# A nanobody on the strands and loops of an SH3 domain-containing protein

The surface this nanobody covers is a patch of strands and adjoining loops, with arginines lying among hydrophobic side chains and aspartates at the edges. It belongs to an SH3 domain-containing protein from unclassified Anaerolineae, and the sequence may represent just one domain.

Target: MSRTSSTPQVEITPTSTMGPELPPSPTPPELPEQDFDHGQLVTVFGTGGDGLRLRNAPDLDAAIGFLGLENEVFRVIDGPIDSDGYIWWYLVNPYEGSKSGWAVANYLRSADAP

Starting nanobody: EVQLVESGGGLVQPGGSLRLSCAASGFTFSSYDMAWFRQAPGKEREFVAESKASGKTNYGASVVGRFTMSRDDSKNTVYLQMNSLRAEDTAVYYCAAVSPRRKVLGFEYWGQGTLVTVSS

Modelled complex:
């Protein structure tokens, strides 16, 4: 599938797709999108294909509840929470409630956006 | 080149146990966070356990108390001891690895998976 550009040899470009162009992970977030409303839909965005961890609590040490994929759609249920240098929102997949968790705003955008 | 190779899957009866292994190569094993995920047919990939390079271990709610993850840095290997297995534990189990620098995105490297079938 998608991958890595030039994927036949996994060693060819070890840094080309997996490392670069990721939004800043460890820096305090700058929110590219405004605050979300409870009940609105958002998509996972900007992860470079690796997806976004949804955690059982709004902190970096919490267990992973679900791994959301790029472009996957979620409904905002709770938040925002300011924790560990990030703004967190509680997300639930609108069709499968067990696919849920707290995610950082940096990699979310409104699903109604253009 | 990075490789993660899972082994130890198989067919087991409910209530039984299995131990999975994941041998890693191509990166500094002791500095990476390691995890197990699983994916049952027709379902999304589910977090099972993680062993952070710091030594902290976390478990998914569906397996806590039944599964134990451990790591052996001398063999570049992580293990998943699965006890009290249930039919809903049937899945392909994947080993995954990520630099601890990447705290919010998904995992960088994935193995090919090993099938666990729990059937009475």

Numbering runs sequentially along each chain and follows no antibody scheme. Every structure and outcome here is a computed prediction of binding, with nothing measured.

At the start, the binder's CDR3 runs along the target's Gly51, Arg53 and Arg55, hydrogen bonding through its backbone. CDR2 lies by the target's Asp61 and Ala63, while framework side chains reach the target's Ile64, Leu67 and Lys99. Each trial edits the template, the best design so far, and is ranked against it.

## CDR3 and the arginine strand

Trial 1 makes Lys52→Phe in CDR2 and Lys103→Leu in CDR3, and ranks far worse. Phe52 removes a positive charge near the target's Arg55 and settles against its Ile64 and Gly65. Leu103 keeps the backbone bond to Arg55 but leaves the target's Leu60. The pose shifts, and although the binder gains salt bridges to the target's Arg53, its Trp110 loses the target's Leu67. Relieving the repulsion is evidently not enough in this pairing.

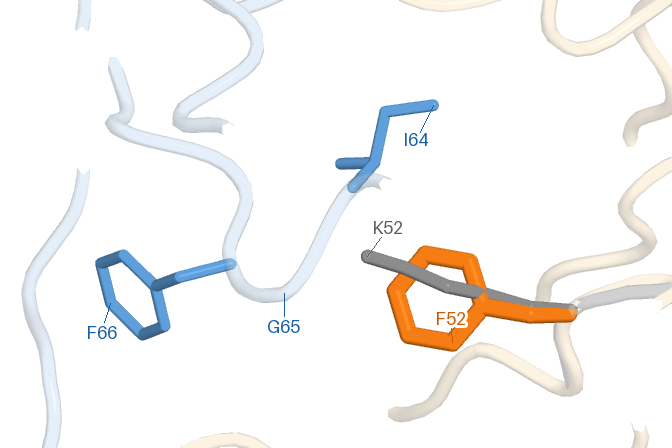
Lys52→Phe by the target's Ile64, Gly65 and Phe66, with the old binder laid onto the new pose (old side chain gray, new one orange, target residues blue). Dashes in these pictures mark polar contacts in a single prediction; the text counts only contacts that most of the models share.

Trial 2 combines Tyr59→Val, Lys103→Leu and Phe107→His, and the result ranks far worse. No reliable pose emerges, so only the old contacts can guide us. Tyr59 in CDR2 merely grazes the target's Ala63, but Phe107 in CDR3 covers the target's Ile64, a greasy partner that may suit polar histidine less well.

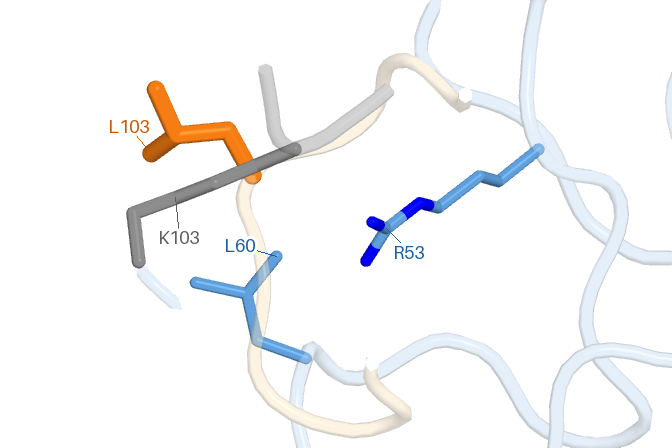
Lys103→Leu near the target's Arg53 and Leu60.

With Val98→Thr, Lys103→Phe and Leu105→Phe, all in CDR3, trial 3 ranks worse. Thr98 brushes the target's Arg53 as valine did. Phe103 adds a backbone bond to Arg53 and reaches the target's Tyr86, and Phe105 keeps leucine's contacts with the target's Thr47 and Tyr107. In the shifted pose, however, the binder's Val104 loses Tyr86, so the rings may displace existing packing.

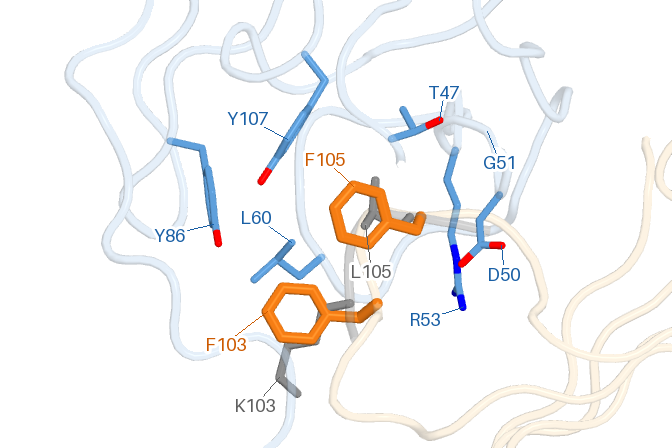
Leu105→Phe and Lys103→Phe among the target's Thr47, Asp50, Gly51, Arg53, Leu60, Tyr86 and Tyr107.

Trial 4, with Arg101→Val, Lys103→Trp and Leu105→Trp, ranks far worse. The complex cannot be placed with confidence. Arg101 in CDR3 has no lasting contact to lose, which makes me suspect the bulk of the indoles on either side of the binder's Val104.

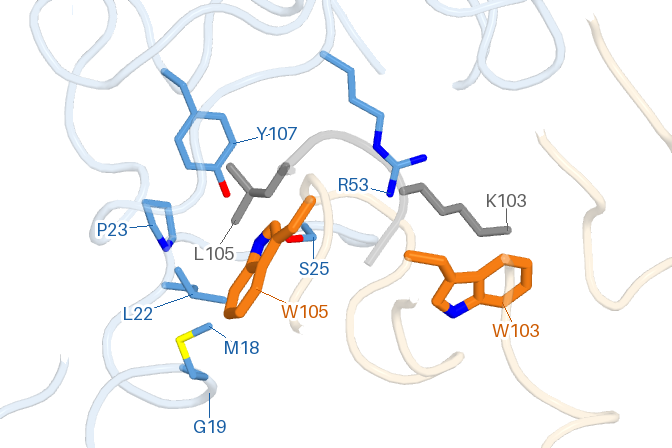
Leu105→Trp and Lys103→Trp laid onto the earlier pose, with the target's Met18, Gly19, Leu22, Pro23, Ser25, Arg53 and Tyr107.

Val104→Ile and Phe107→His leave trial 5 ranking far worse. In the template, the binder's Val104 nestles among the target's Leu52, Tyr86, Val104 and Tyr107 while pairing backbones with Arg53. That pocket may have no room for another carbon, but the pose is uncertain, and His107 also appeared in trial 2.

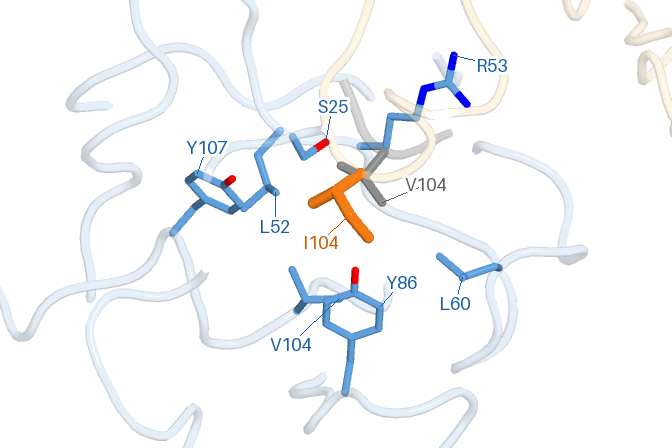
Val104→Ile among the target's Ser25, Leu52, Arg53, Leu60, Tyr86, Val104 and Tyr107.

Trial 6 brings together Tyr59→Thr, Arg101→Val and Lys103→Trp, and ranks far worse. Again the binder finds no dependable position. Leu105 is intact here, so its replacement is not needed for a collapse like that of trial 4. Of the residues edited, only Lys103 has firm contacts, with the target's Arg55 and Leu60.

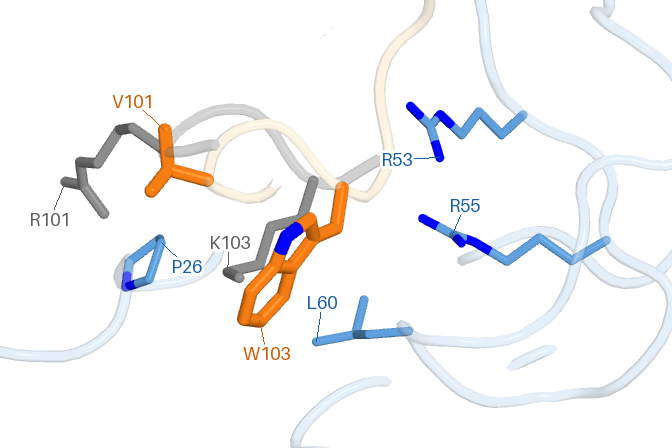
Lys103→Trp and Arg101→Val near the target's Pro26, Arg53, Arg55 and Leu60.

In trial 7, Val98→Ile, Leu105→Pro and Gly106→Pro rank far worse. There is no trustworthy structure, but the chemistry is suggestive. The template's Leu105 and Gly106 hydrogen bond through their backbones to the target's Arg53 and Gly51. Proline lacks an amide hydrogen and restricts the chain, so consecutive prolines could undo that arrangement.

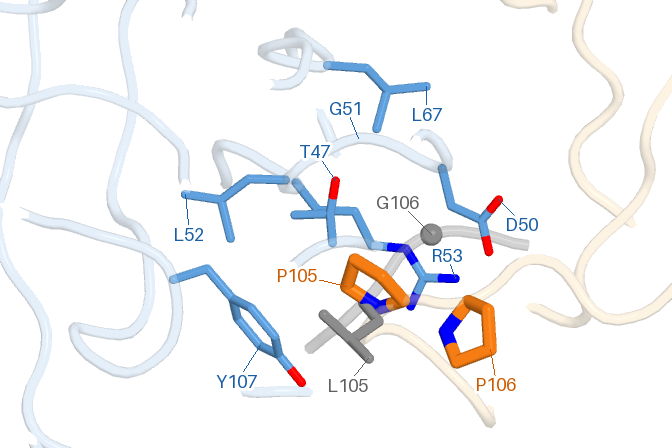
Leu105→Pro and Gly106→Pro beside the target's Thr47, Asp50, Gly51, Leu52, Arg53, Leu67 and Tyr107.

## The loops around Asp50 and Asp61

Trial 8 makes Glu50→Val and Lys56→Tyr in CDR2, along with Gly106→His, and ranks far worse. Its placement is unresolved. The edits remove an acid lying near the target's Arg55 and a lysine resting on its Asp61. They also add a side chain where glycine meets the target's Gly51 backbone to backbone, probably with little space to spare.

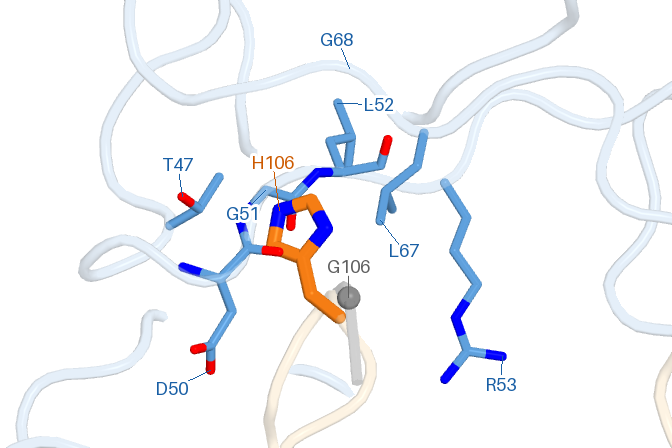
Gly106→His laid onto the earlier pose, with the target's Thr47, Asp50, Gly51, Leu52, Arg53, Leu67 and Gly68.

Lys56→Tyr, Val104→Trp and Gly106→Ile make up trial 9, which ranks far worse. No convincing complex forms. Tryptophan would have to enter the pocket by the target's Tyr86 and Tyr107 that valine occupies, and branched isoleucine would sit against the target's Gly51. Either could force CDR3 away.

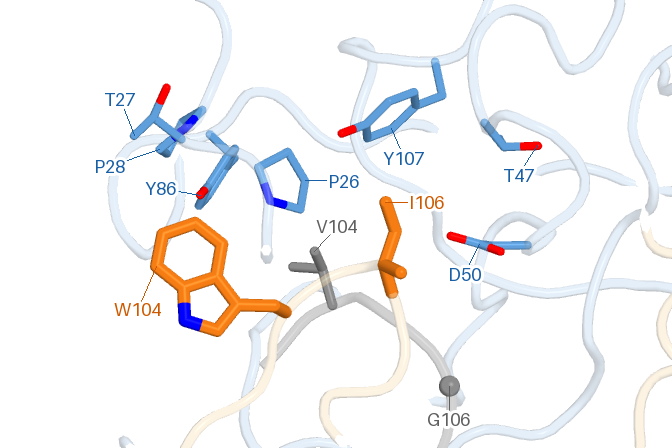
Val104→Trp and Gly106→Ile with the target's Pro26, Thr27, Pro28, Thr47, Asp50, Tyr86 and Tyr107.

For trial 10 the edits are Glu50→Ala, Asn58→Ile and Arg101→Gly, and the design ranks far worse. The template's Asn58, in CDR2, hydrogen bonds to the backbone of the target's Asp61 and leans on Ala63. An isoleucine side chain cannot make that bond, though without a credible pose I cannot separate this from the lost acid or a looser CDR3.

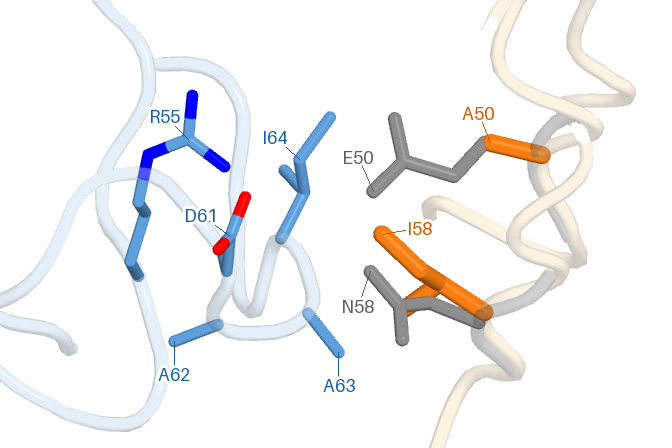
Asn58→Ile and Glu50→Ala laid onto the earlier pose, by the target's Arg55, Asp61, Ala62, Ala63 and Ile64.

Trial 11 pairs Arg102→Ser with Leu105→Phe in CDR3 and ranks worse. Serine keeps the backbone bond to the target's Arg53 but gives up the salt bridge to its Asp50. Phe105 again finds only leucine's partners, and the binder's Lys103 loses its bond to the target's Arg55. New salt bridges from the binder's Asp33 and Glu50 apparently do not compensate.

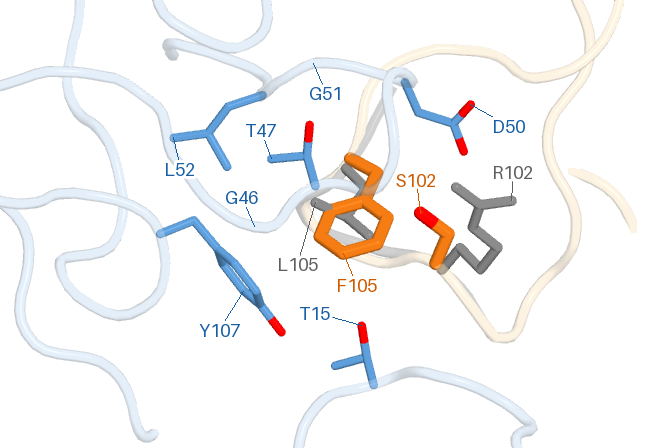
Leu105→Phe and Arg102→Ser with the target's Thr15, Gly46, Thr47, Asp50, Gly51, Leu52 and Tyr107.

When Asn58→Lys accompanies Arg102→Ser in trial 12, the design ranks far worse. This time the pose is indeterminate. Ser102 still allowed a defined complex in trial 11, so suspicion falls on Lys58, perhaps too long to reproduce asparagine's bond to the backbone of the target's Asp61.

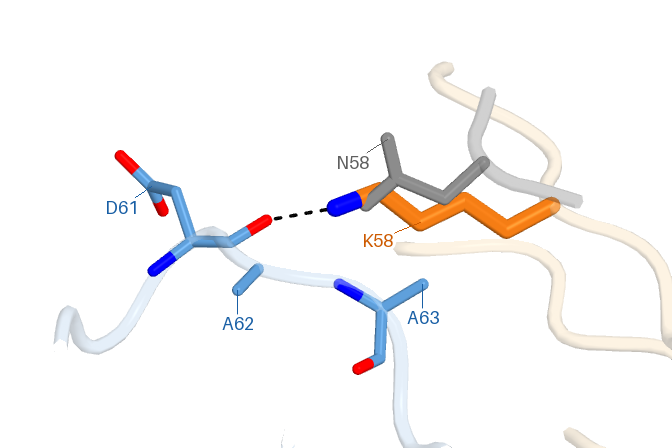
Asn58→Lys near the target's Asp61, Ala62 and Ala63.

Trial 13, Lys103→Pro with Phe107→Asn, ranks far worse. The prediction settles on no clear orientation. Proline may distort the backbone that bonds to the target's Arg55, while small, polar asparagine would be a poor cover for its Ile64.

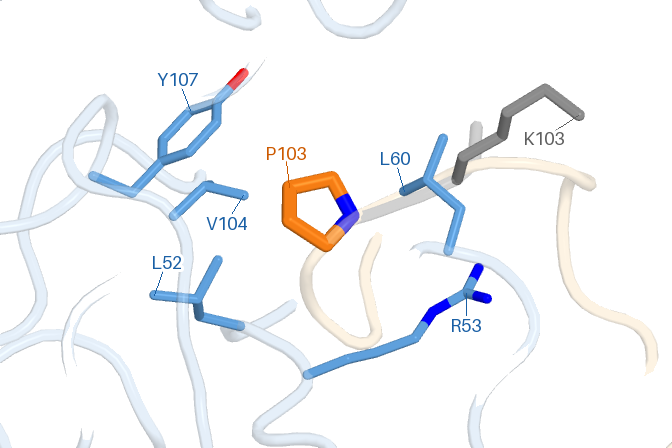
Lys103→Pro laid onto the earlier pose, with the target's Leu52, Arg53, Leu60, Val104 and Tyr107.

## Arg55 and the rim of the interface

Trial 14 makes Lys52→Tyr, Lys103→Ile and Glu108→Lys, and ranks better. Where lysine faced a like charge, Tyr52 hydrogen bonds to the target's Arg55 and the backbone of Leu60, and rests against Asp61. Its hydroxyl offers something Phe52 lacked. Ile103 bonds through its backbone to both the target's Arg53 and Arg55, while Lys108 in CDR3 only skims the target's Asp50. The pose shifts, bringing the binder's Glu50 and Phe107 onto Arg53 and costing Arg102 its backbone bond there. The edits share the credit, and all enter the template.

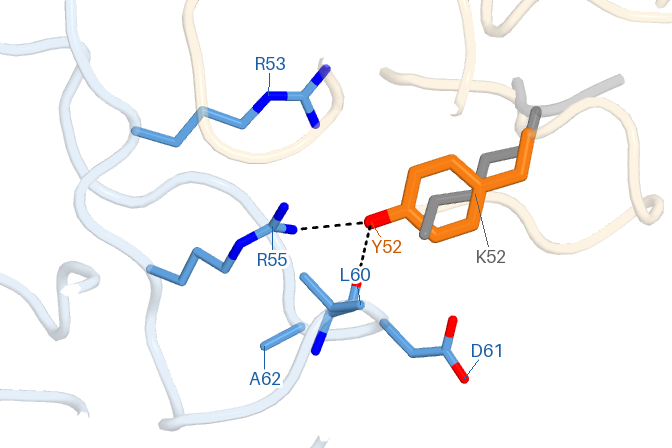
Lys52→Tyr among the target's Arg53, Arg55, Leu60, Asp61 and Ala62.

Ser31→Asp in CDR1 and Pro100→Val in CDR3 also rank better, in trial 15. Position 31 has no persistent contact before or after, and Val100 just brushes the target's Pro23. The pose adjusts so that the binder's Ile103 meets the target's Leu60. Removing the proline may let CDR3 settle, though the contacts say little. Both edits are carried forward.

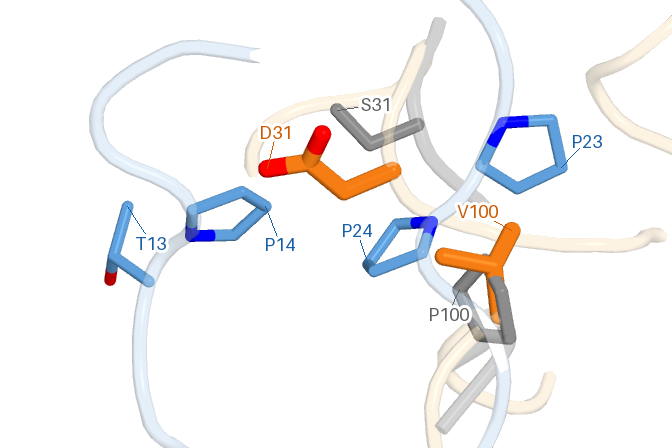
Pro100→Val and Ser31→Asp with the target's Thr13, Pro14, Pro23 and Pro24, the old binder laid onto the new pose.

Trial 16 tries Tyr32→Phe, Lys56→Met and Arg101→Pro, and ranks worse. Position 32 in CDR1 stays clear of the target. Met56 still lies on the target's Asp61, but without a complementary charge. Pro101 leans on the target's Pro26 where arginine grazed Pro24, and the shifted pose adds a backbone bond from the binder's Phe107 to the target's Asp50. The lost positive charges or a stiffer loop may outweigh these gains.

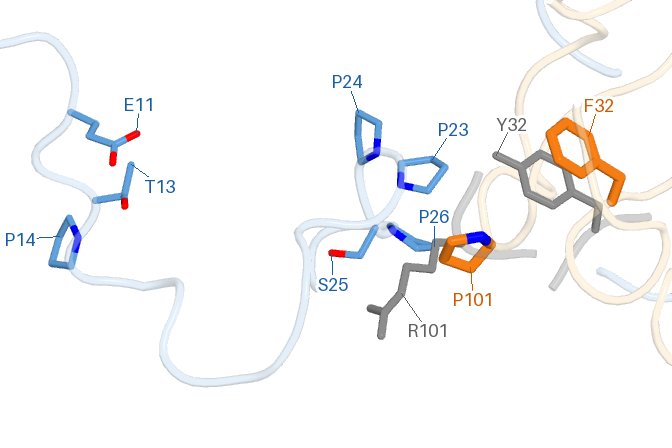
Arg101→Pro and Tyr32→Phe with the target's Glu11, Thr13, Pro14, Pro23, Pro24, Ser25 and Pro26.

With Asp33→Asn in CDR1 and Thr57→Ile in CDR2, trial 17 ranks better. Neither position holds a steady contact with the target in either form, so the contacts do not explain the gain. Both edits join the template.

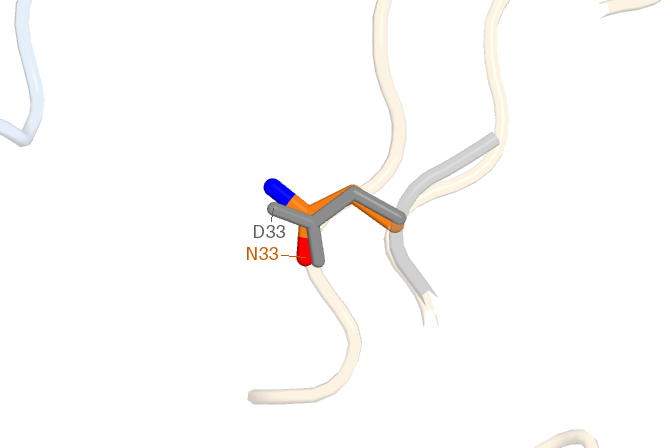
Asp33→Asn, with no target residue close enough to be drawn.

## The surface from Gly51 to Asp61

Trial 18 introduces Tyr52→Glu and Gly106→Asn, and ranks far worse. Glu52 loses tyrosine's hydrogen bonds and puts a negative charge beside the target's Asp61. Asn106 keeps the pairing with the target's Gly51 and adds bonds to the backbone of its Asp50, Leu52, Arg53 and Gly68. That looks attractive, but so many neighbours may signal crowding, which would fit the other replacements of this glycine.

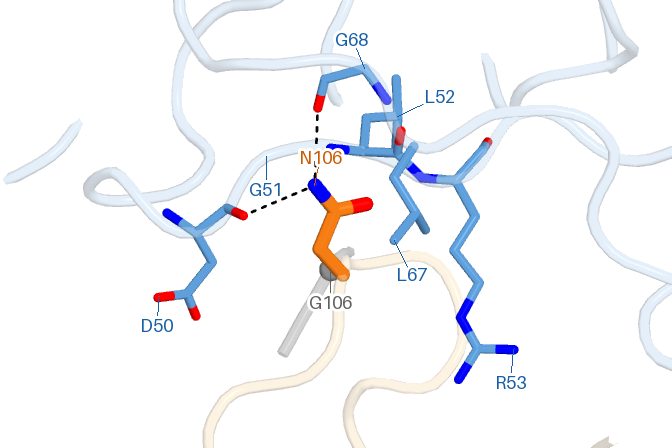
Gly106→Asn among the target's Asp50, Gly51, Leu52, Arg53, Leu67 and Gly68.

Trial 19 restores the starting lysines through Tyr52→Lys and Ile103→Lys, and ranks far worse. Lys52 bonds to the backbone of the target's Leu60 and forms a salt bridge with Asp61, but once more faces the like charge of Arg55. Lys103 loses the backbone bond to the target's Arg53. Since Lys108 remains, Tyr52 and Ile103 matter as a pair, although their shares cannot be separated.

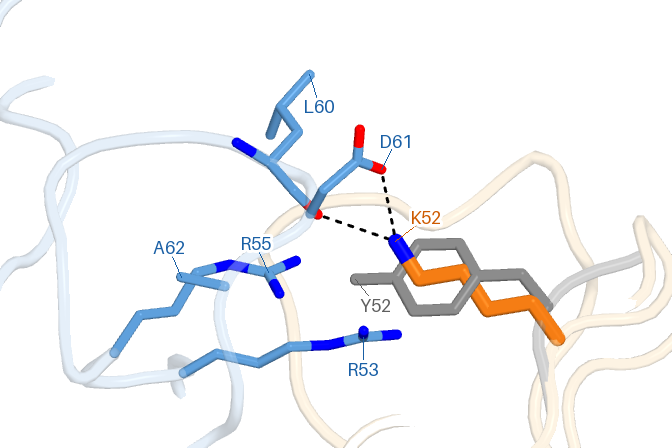
Tyr52→Lys among the target's Arg53, Arg55, Leu60, Asp61 and Ala62.

## The whole interface

The best design comes from trial 17 and carries Ser31→Asp, Asp33→Asn, Lys52→Tyr, Thr57→Ile, Pro100→Val, Lys103→Ile and Glu108→Lys. It ranks far better than the start, and its interface is predicted with confidence.

Final nanobody: EVQLVESGGGLVQPGGSLRLSCAASGFTFSDYNMAWFRQAPGKEREFVAESYASGKINYGASVVGRFTMSRDDSKNTVYLQMNSLRAEDTAVYYCAAVSVRRIVLGFKYWGQGTLVTVSS

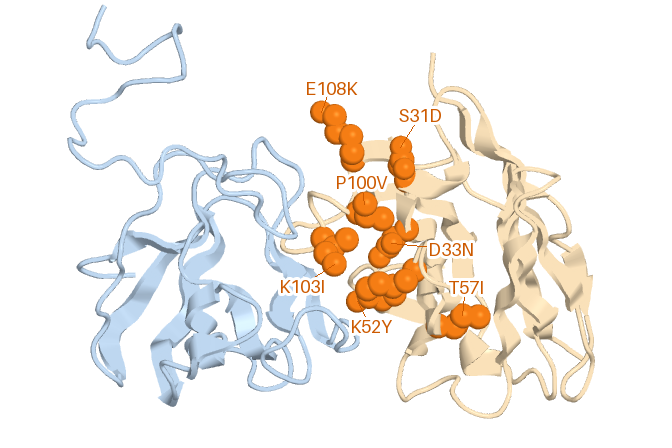
The final complex, with the target pale blue, the binder pale orange and side chains that differ from the start as orange spheres.

The predictions favor a CDR3 whose backbone bonds to the target's Gly51, Arg53 and Arg55, with moderately sized aliphatic side chains alongside. The binder's Ile103 meets the target's Leu60, its Val104 fills the pocket by the target's Tyr86, Val104 and Tyr107, and its Leu105 covers the target's Thr47 and Tyr107. Binder position 106 fares best as glycine, and 107 as a hydrophobic ring over the target's Arg53 and Ile64.

Between the target's oppositely charged Arg55 and Asp61, binder position 52 appears to need a neutral hydrogen-bonding side chain such as tyrosine. The binder's Asn58 and Lys56 attend the target's Asp61, and its Glu50 and Arg102 form salt bridges with the target's Arg53 and Asp50. In the framework, never edited here, Phe37 and Trp110 cover the target's Leu67, Phe47 its Ile64, and Glu44 pairs with its Lys99.

The predictions disfavor aromatic bulk at binder positions 103 to 105, prolines in the hydrogen-bonded stretch, any side chain at 106, polar residues at 107 and either charge at 52. Because every trial combined edits, each of these preferences remains an inference.